The surface this binder covers is mostly helical, a patch of nonpolar side chains edged by loops, strands and a few charges. It belongs to a putative acetyltransferase from Sulfurospirillum, and the binder is a 94-residue miniprotein. All structures and binding effects described here come from computer modelling, and none has been measured.

Target sequence: MLHVKSITYERVTQQSFEKAQKFIWEQCQLHYGDKIMPERYEALQKRIAKEMSRPECCAIFIALNEKDEVVGVIALSDYDDRIEAIKGRYESKEAAEMSRCYVHEAYRRCGIGVRLFELATSFAKEKGYSMLYLHTHYFLPGGFMFWSAMGFSITLDEGGVWQTVHMERLVEQSALCYA

Starting binder: MKLSEEKWKKYEDIIELLIDILKERTGINFSALLRDPNESDEEYERRVTSNPKAAVAYRFFERNLKPFFERQGYSPEEIQELAQRIVELGEKKQ

Structure prediction before any mutation:
Amino acid sequence: MLHVKSITYERVTQQSFEKAQKFIWEQCQLHYGDKIMPERYEALQKRIAKEMSRPECCAIFIALNEKDEVVGVIALSDYDDRIEAIKGRYESKEAAEMSRCYVHEAYRRCGIGVRLFELATSFAKEKGYSMLYLHTHYFLPGGFMFWSAMGFSITLDEGGVWQTVHMERLVEQSALCYA
Amino acid sequence: MKLSEEKWKKYEDIIELLIDILKERTGINFSALLRDPNESDEEYERRVTSNPKAAVAYRFFERNLKPFFERQGYSPEEIQELAQRIVELGEKKQ
């Protein structure tokens, strides 16, 4: 109860841009460790800034605690067809990619991930996307299982060193139970 | 082979979260994964596929969870015990 009542949600703006980037970077370091070089932070900043400049097709949503600290994030952007393994599967105007979904460890089990997903999906629906796409790695705690519960289905189990799995869901999917 | 407590503890918190989400969002009935003691395979399959909420639980396990645990190296017996514990947790949480 207290966690749910004390959490607020917003779409990232110029005012919240810097703390959203900081949280995303901190979570990347936590989950990927020494695989991320310091120069990747500048690349992340540029990528997020580019997404922010395209509000008609991209959005970042954050969850904030009572101290105005970011404790959760999800990003949604138009699909760019960059991944060779699934090349040509989606068109950018029809598919939105969900990425950078993180919830601070101390705030898990508070419904934050579900709420962020709902906000991102509502945005995707508003902007006319019909398909949600993501990929995740089996070694990430709770990722695959969480997306499965949100109604995503495997499209390709690529595997490899990164244990990558590609998943999709219709934006207008009514419930998991009718798949 | 019995599912070790170490293996169970690794996923227990995440599985509890999934159970909560699925119950809240879909009304899924995990208890339908329990086979009655004298139920044939055909009788069981008919029972779980004839009830939409039971069918969803069965398909979710077969389509997503089972392949995931097979990839993690779990034996068929361990996966069967995992399913039993999922049902028990789902019933405990109402």

Each round applies mutations to the baseline, meaning the best design so far. Mutations are always in the binder, and every residue numbered above 100 belongs to the target.

## Round 1

Q: What does p.Arg63Ala/p.Phe68Leu do to the starting design?

A: The pair is predicted to be strongly beneficial and becomes the baseline. The starting design has no reliable placement on the target. Now Leu68, in binder helix 3, nestles against the target's Tyr138, Pro141, Phe144 and Met145, while Ala63 grazes Ile154. Leucine may fit this nonpolar patch better than a rigid ring, and removing the long, charged arginine may ease the approach, but neither mutation is tested alone.

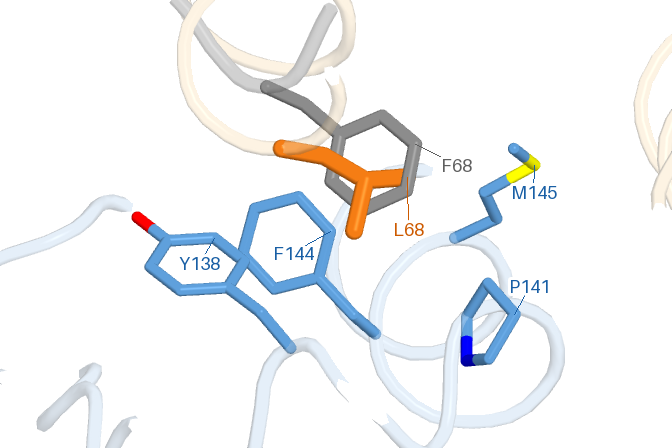
Close-up of p.Phe68Leu, with the old side chain gray, the new one orange, and target residues Tyr138, Pro141, Phe144 and Met145 blue. These views use one predicted model apiece and draw its polar contacts as dashes; only those that persist from model to model count as bonds in the text.

## Round 2

Q: How does p.Leu68Ile/p.Arg71Phe fare?

A: It is predicted to be highly deleterious, so the baseline stays. In the baseline, binder Arg71 lies against target Tyr138 and forms a salt bridge with Asp157. The variant cannot be placed with confidence. Phenylalanine removes the charge, and isoleucine branches nearer the backbone than leucine, which may spoil the fit at position 68.

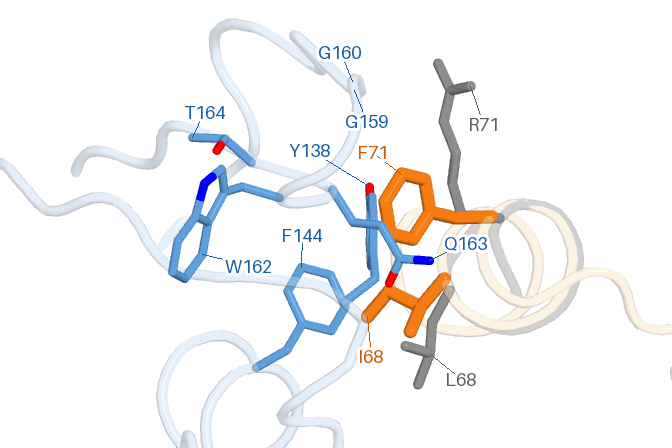
The p.Leu68Ile/p.Arg71Phe variant laid onto the baseline's pose, with target residues including Tyr138, Phe144, Trp162 and Gln163.

## Round 3

Q: What about p.Leu68Phe/p.Arg71Ile, at the same two positions?

A: This pair is predicted to be very harmful and is dropped. No dependable binding mode emerges. Position 68 regains the ring it has in the starting design, which also lacks one, suggesting that phenylalanine suits the patch around target Phe144 poorly. Ile71 could contribute as well.

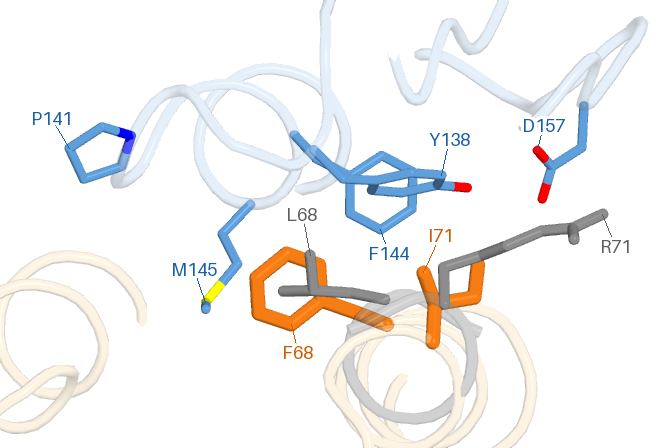
Close-up of p.Leu68Phe/p.Arg71Ile with target Tyr138, Pro141, Phe144, Met145 and Asp157.

## Round 4

Q: What follows from p.Ala63Ser/p.Arg71Phe?

A: A strongly deleterious effect is predicted, and the baseline holds. The binder's placement becomes uncertain even with Leu68 intact. Serine adds a hydroxyl where alanine skims the target's nonpolar Ile154, and phenylalanine brings a greasy ring to a site near Asp157. Both nonpolar replacements at position 71 appear in losing variants, hinting at a preference for polar side chains there.

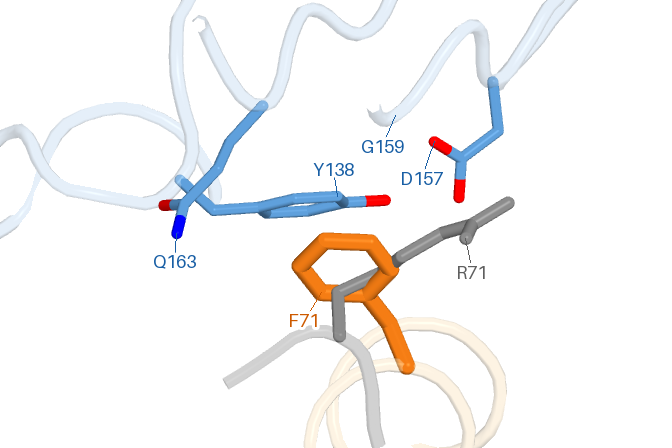
Close-up of p.Arg71Phe with target Tyr138, Asp157, Gly159 and Gln163.

## Round 5

Q: In binder helix 1, what is the effect of p.Tyr11Phe/p.Glu16Ala?

A: These mutations are predicted to be severely harmful and are not kept. In the baseline, Tyr11 rests on target Pro141 and Glu16 pairs with Arg109. Without the tyrosine hydroxyl and the glutamate charge, no convincing complex is modelled. The missing salt bridge is a plausible cause, though the two losses cannot be separated.

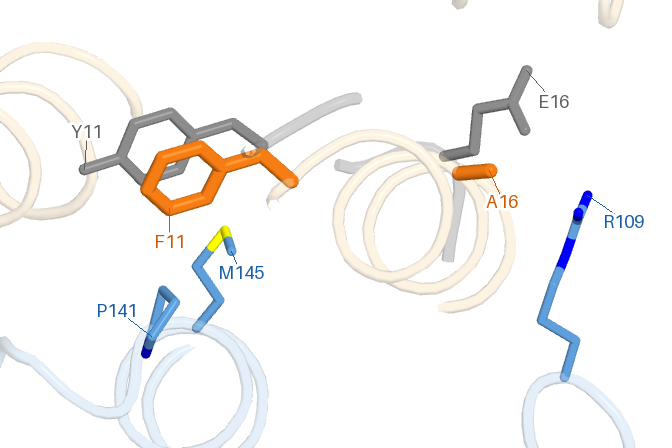
The p.Tyr11Phe/p.Glu16Ala sites with target Arg109, Pro141 and Met145.

## Round 6

Q: How does the design respond to p.Ile14Leu/p.Glu16Asp?

A: The change is predicted to be helpful, and both mutations join the baseline. Leu14 meets the same target residues as isoleucine: Pro141, Gly142 and Met145. The shorter Asp16 keeps the salt bridge to Arg109 and also lies against that side chain. Arg109 gains a backbone hydrogen bond from binder Asp13 and a salt bridge with Asp20. Elsewhere, binder Pro67 settles on Ile154 and Ile21 leaves Phe146. A closer fit around the target's arginine may explain the gain.

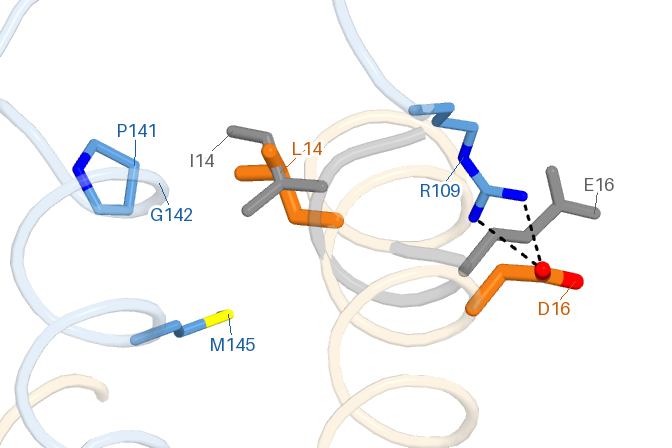
Close-up of p.Ile14Leu/p.Glu16Asp with target Arg109, Pro141, Gly142 and Met145.

## Round 7

Q: What happens with p.Thr26Gln/p.Ala63Lys?

A: The combination is predicted to be highly deleterious and is set aside. Thr26 leans on target Leu176, whereas Gln26 only brushes Ala149. Lys63, despite its length, engages Ile154 no more than alanine does. The binder shifts, gaining contacts with target Val114, Phe144 and Ala149 while loosening its hold on Arg109 and Pro141. This mixed exchange does not clearly explain so large a drop.

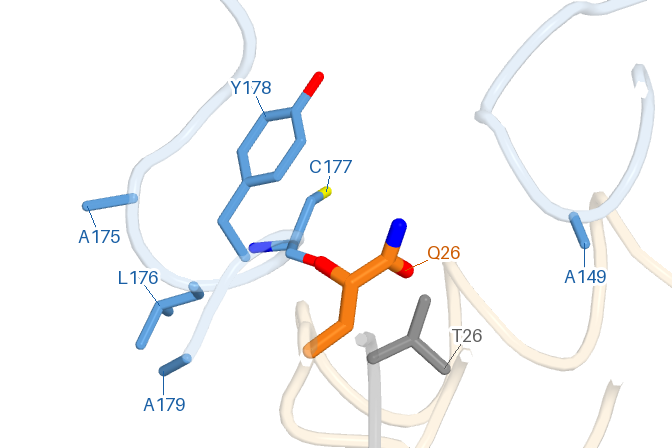
Close-up of p.Thr26Gln with target Ala149 and the stretch from Ala175 to Ala179.

## Round 8

Q: Where does p.Arg59Val/p.Phe60Met lead?

A: It is predicted to be very harmful, leaving the baseline unchanged. Binder Arg59 makes only glancing contact with the target's last residues, Tyr178 and Ala179, while Phe60 covers Ser148 and Ala149. The variant has no trustworthy pose. A flat ring may cover those small residues better than flexible methionine, and valine is generally a poorer helix former than arginine.

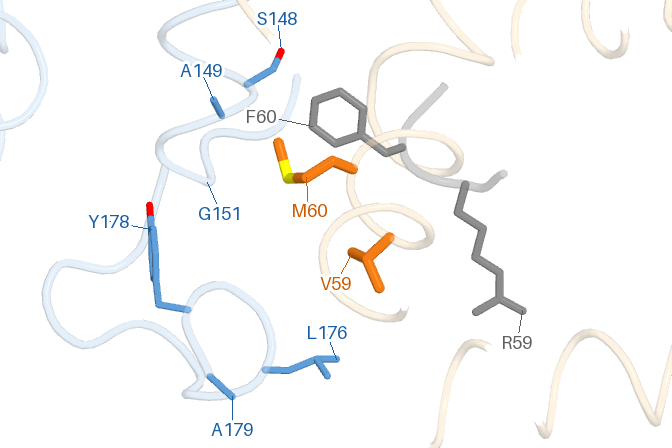
The p.Arg59Val/p.Phe60Met sites with target residues including Ser148, Ala149, Tyr178 and Ala179.

## Round 9

Q: What does p.Asp13Gln/p.Pro67Leu bring?

A: The prediction is strongly deleterious, and neither mutation is retained. Asp13's backbone hydrogen bond to target Arg109 gives way to a faint touch from Gln13, and position 67 moves from Ile154 to Tyr138. As the binder shifts, its Asn64 gains contacts with Phe144 and Phe152, but Leu14, Ile15 and Asp16 lose their packing against Pro141, Met145 and Arg109, respectively. The losses along helix 1 may outweigh the gains.

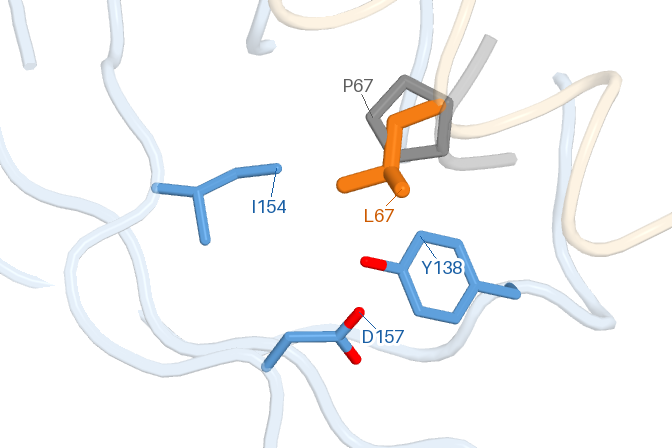
Close-up of p.Pro67Leu with target Tyr138, Ile154 and Asp157.

## Round 10

Q: How does p.Ile21Thr/p.Leu22Ala/p.Arg59Glu/p.Arg71Lys compare with the baseline?

A: The set is predicted to be severely harmful and is discarded. Binder Ile21 and Leu22 both press on target Ala149 in the baseline, and their replacements offer less nonpolar surface. Glu59 reverses a charge near the target's tail, while Lys71 keeps the charge that pairs with Asp157 but changes its geometry. With no reliable complex to inspect, the cause remains open.

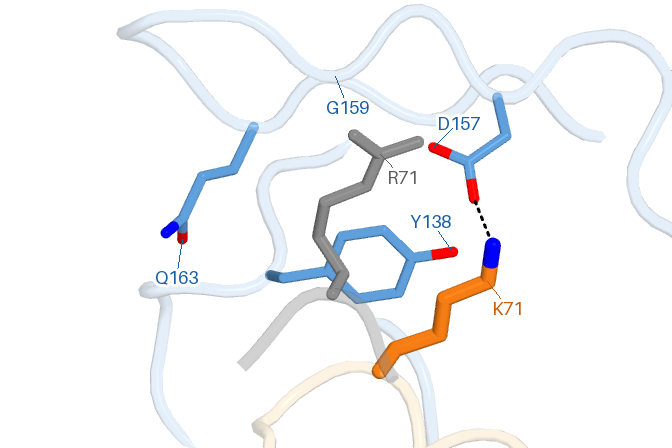
Close-up of p.Arg71Lys with target Tyr138, Asp157, Gly159 and Gln163.

## Round 11

Q: What do two tyrosines, p.Leu17Tyr/p.Arg25Tyr, do?

A: Together they are predicted to be neutral, and the baseline stays. Tyr17 lies against target Arg109 as leucine does. Tyr25 keeps contact with Val114 but gives up Met150 and the salt bridge to Glu118, while removing a positive charge close to Arg169. Elsewhere, binder Asn64 gains Phe144, and some contacts with Arg109 and Leu176 disappear. Relieved repulsion and new packing may roughly offset the losses.

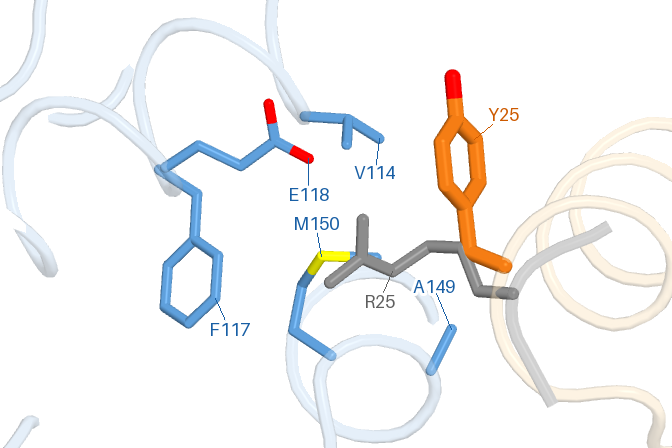
The p.Arg25Tyr site with target Val114, Phe117, Glu118, Ala149 and Met150.

## Round 12

Q: What is the result of p.Thr26Asn/p.Leu65Phe?

A: This pair is predicted to be highly deleterious and goes no further. In the baseline, Thr26 contacts target Leu176 and Leu65 sits on Met145, but the variant's position is unresolved. Binder side chains already surround Met145, so a bulkier ring might crowd it. Asparagine also lacks the methyl group that threonine can offer Leu176.

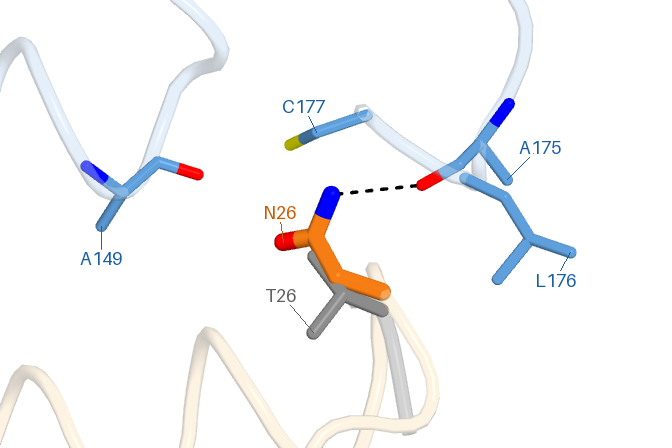
Close-up of p.Thr26Asn with target Ala149, Ala175, Leu176 and Cys177.

## Round 13

Q: How does p.Leu22Ile/p.Asn64Ala turn out?

A: It is predicted to be very harmful, so Leu22 and Asn64 remain. Binder Asn64 both touches and hydrogen-bonds to target Ser148, and alanine's side chain cannot make that bond. Isoleucine reshapes the surface that meets Ala149. Either change could explain why the model finds no settled arrangement.

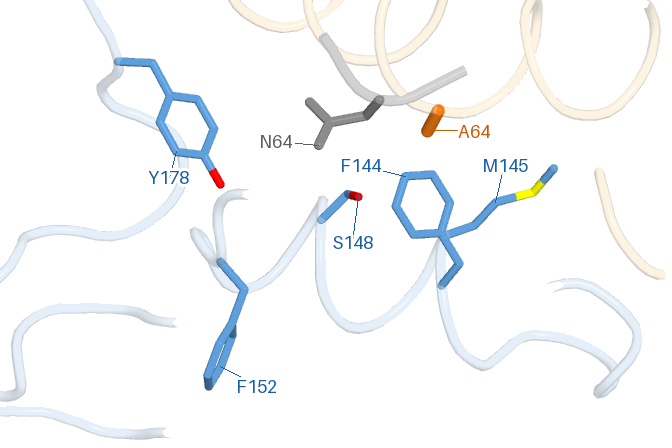
Close-up of p.Asn64Ala with target Phe144, Met145, Ser148, Phe152 and Tyr178.

## Round 14

Q: What comes of p.Leu14Val/p.Asp16Glu/p.Ala63Val/p.Arg71Leu?

A: The four are predicted to be strongly deleterious, and none carries forward. The variant has no clear docking position, so only the old contacts offer clues. Val14 has less reach toward target Pro141, Gly142 and Met145, Glu16 restores the longer acid beside Arg109, Val63 adds bulk near Ile154, and Leu71 cannot pair with Asp157. Their separate effects are unknown.

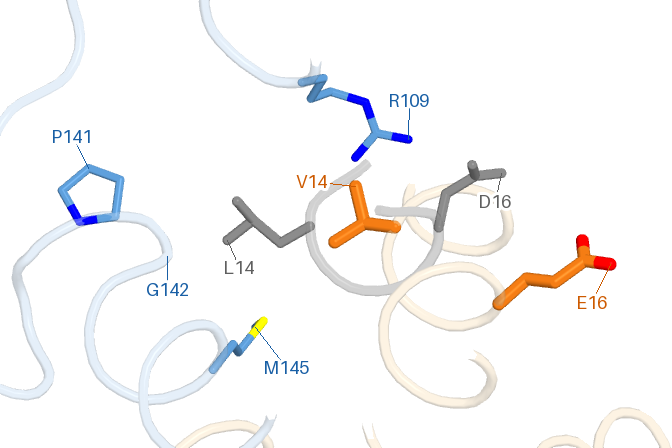
The p.Leu14Val/p.Asp16Glu sites with target Arg109, Pro141, Gly142 and Met145.

## Round 15

Q: What effect does p.Ile15Val/p.Phe60Tyr have?

A: Though chemically modest, the pair is predicted to be severely harmful and is rejected. Valine trims a carbon from the side chain resting on target Met145, and tyrosine adds a hydroxyl to the ring over Ser148 and Ala149. The modelled complex becomes unreliable, suggesting that at least one of these sites needs a close fit.

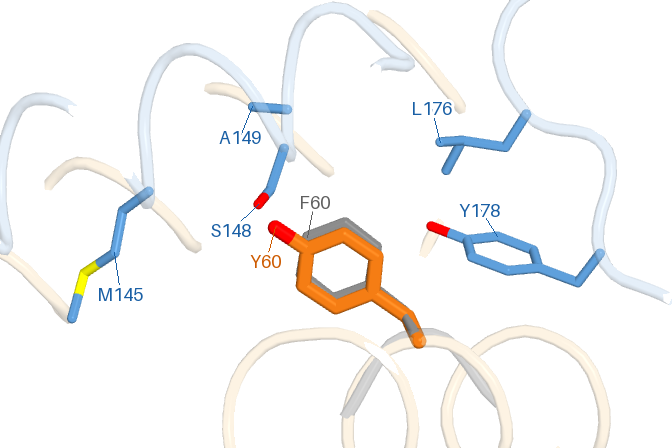
The p.Phe60Tyr mutation, with the variant laid onto the baseline's pose, beside target Met145, Ser148, Ala149, Leu176 and Tyr178.

## Round 16

Q: How does p.Leu17Tyr/p.Thr26Gln/p.Leu68Met/p.Arg71Ser fare?

A: The set is predicted to be beneficial and becomes the baseline. Tyr17 stays against target Arg109 and adds a hydrogen bond to the Gly111 backbone. Gln26 trades the Leu176 contact for a hydrogen bond to the Ala149 backbone. Flexible Met68 occupies the same patch as leucine, and Ser71 keeps Tyr138 without the salt bridge to Asp157. The binder shifts, bringing Leu18 onto Phe146 and Ala149 and Ile21 onto Val114, while some contacts with Arg109 and Pro141 lapse.

The new hydrogen bonds and packing plausibly outweigh the losses. Tyr17 also appears in a neutral round and Gln26 in a very harmful one, so the accompanying mutations seem to matter.

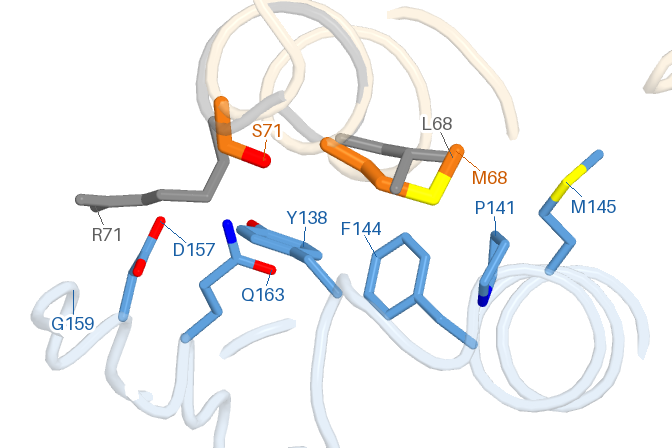
Close-up of p.Leu68Met/p.Arg71Ser with target residues including Tyr138, Pro141, Phe144, Met145 and Asp157.

## Round 17

Q: What happens with p.Lys9Ala/p.Leu14Glu?

A: The pair is predicted to be harmless but no improvement, and the baseline stands. Binder position 9 has no lasting target contact as either residue. Glu14 loses leucine's contact with Gly142, keeps Met145 and forms a salt bridge with Arg109. The charge pairing may compensate for the reduced packing.

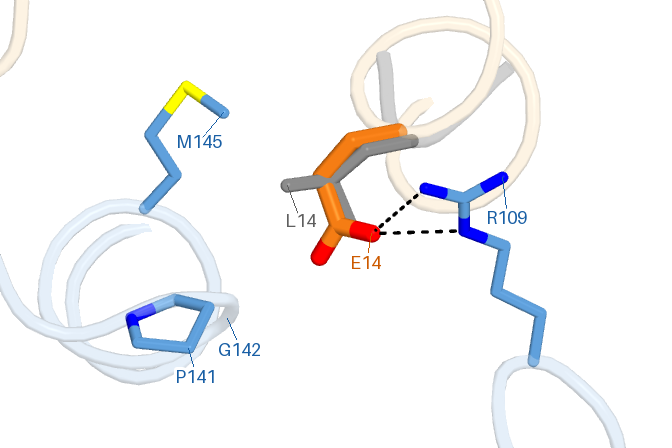
Close-up of p.Leu14Glu with target Arg109, Pro141, Gly142 and Met145.

## The resulting design

The best design is that of round 16, predicted to bind far better than the start and with a confidently modelled interface. It carries p.Ile14Leu/p.Glu16Asp/p.Leu17Tyr/p.Thr26Gln/p.Arg63Ala/p.Phe68Met/p.Arg71Ser.

Final binder: MKLSEEKWKKYEDLIDYLIDILKERQGINFSALLRDPNESDEEYERRVTSNPKAAVAYRFFEANLKPMFESQGYSPEEIQELAQRIVELGEKKQ

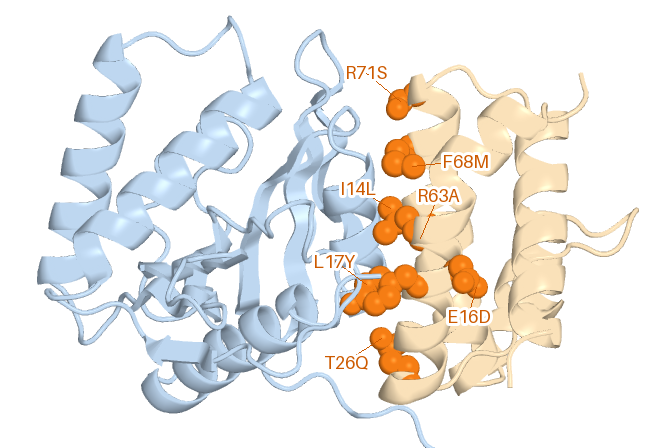
The whole final complex, with the target pale blue, the binder pale orange, and side chains that differ from the start as orange spheres.

## What does this target want from a binder?

The predictions favor nonpolar coverage of the target helix running from Pro141 to Met150. Binder Tyr11, Leu14, Ile15, Leu18, Leu65 and Met68 surround Met145, while Leu18, Leu22 and Phe60 cover Ala149, and Ile21 spans Val114 and Met150. Position 68 does best with leucine or methionine.

Around this core, they favor polar groups that reach the target's backbone: Tyr17 to Gly111, Gln26 to Ala149, Arg59 to Ser148, and Asn64 to Phe152. Asn64 also bonds to Ser148, and Gln72 to Gln163. Salt bridges appear more negotiable, since those from binder positions 25 and 71 are lost in neutral or improved designs, and position 14 accepts glutamate near Arg109.

The predictions disfavor variants with phenylalanine or isoleucine at 68, large nonpolar residues at 71, anything tried that is larger than alanine at 63, or the replacements tried at 15, 22, 60, 64 and 65. Because every round combines mutations, each of these single-position preferences is an inference.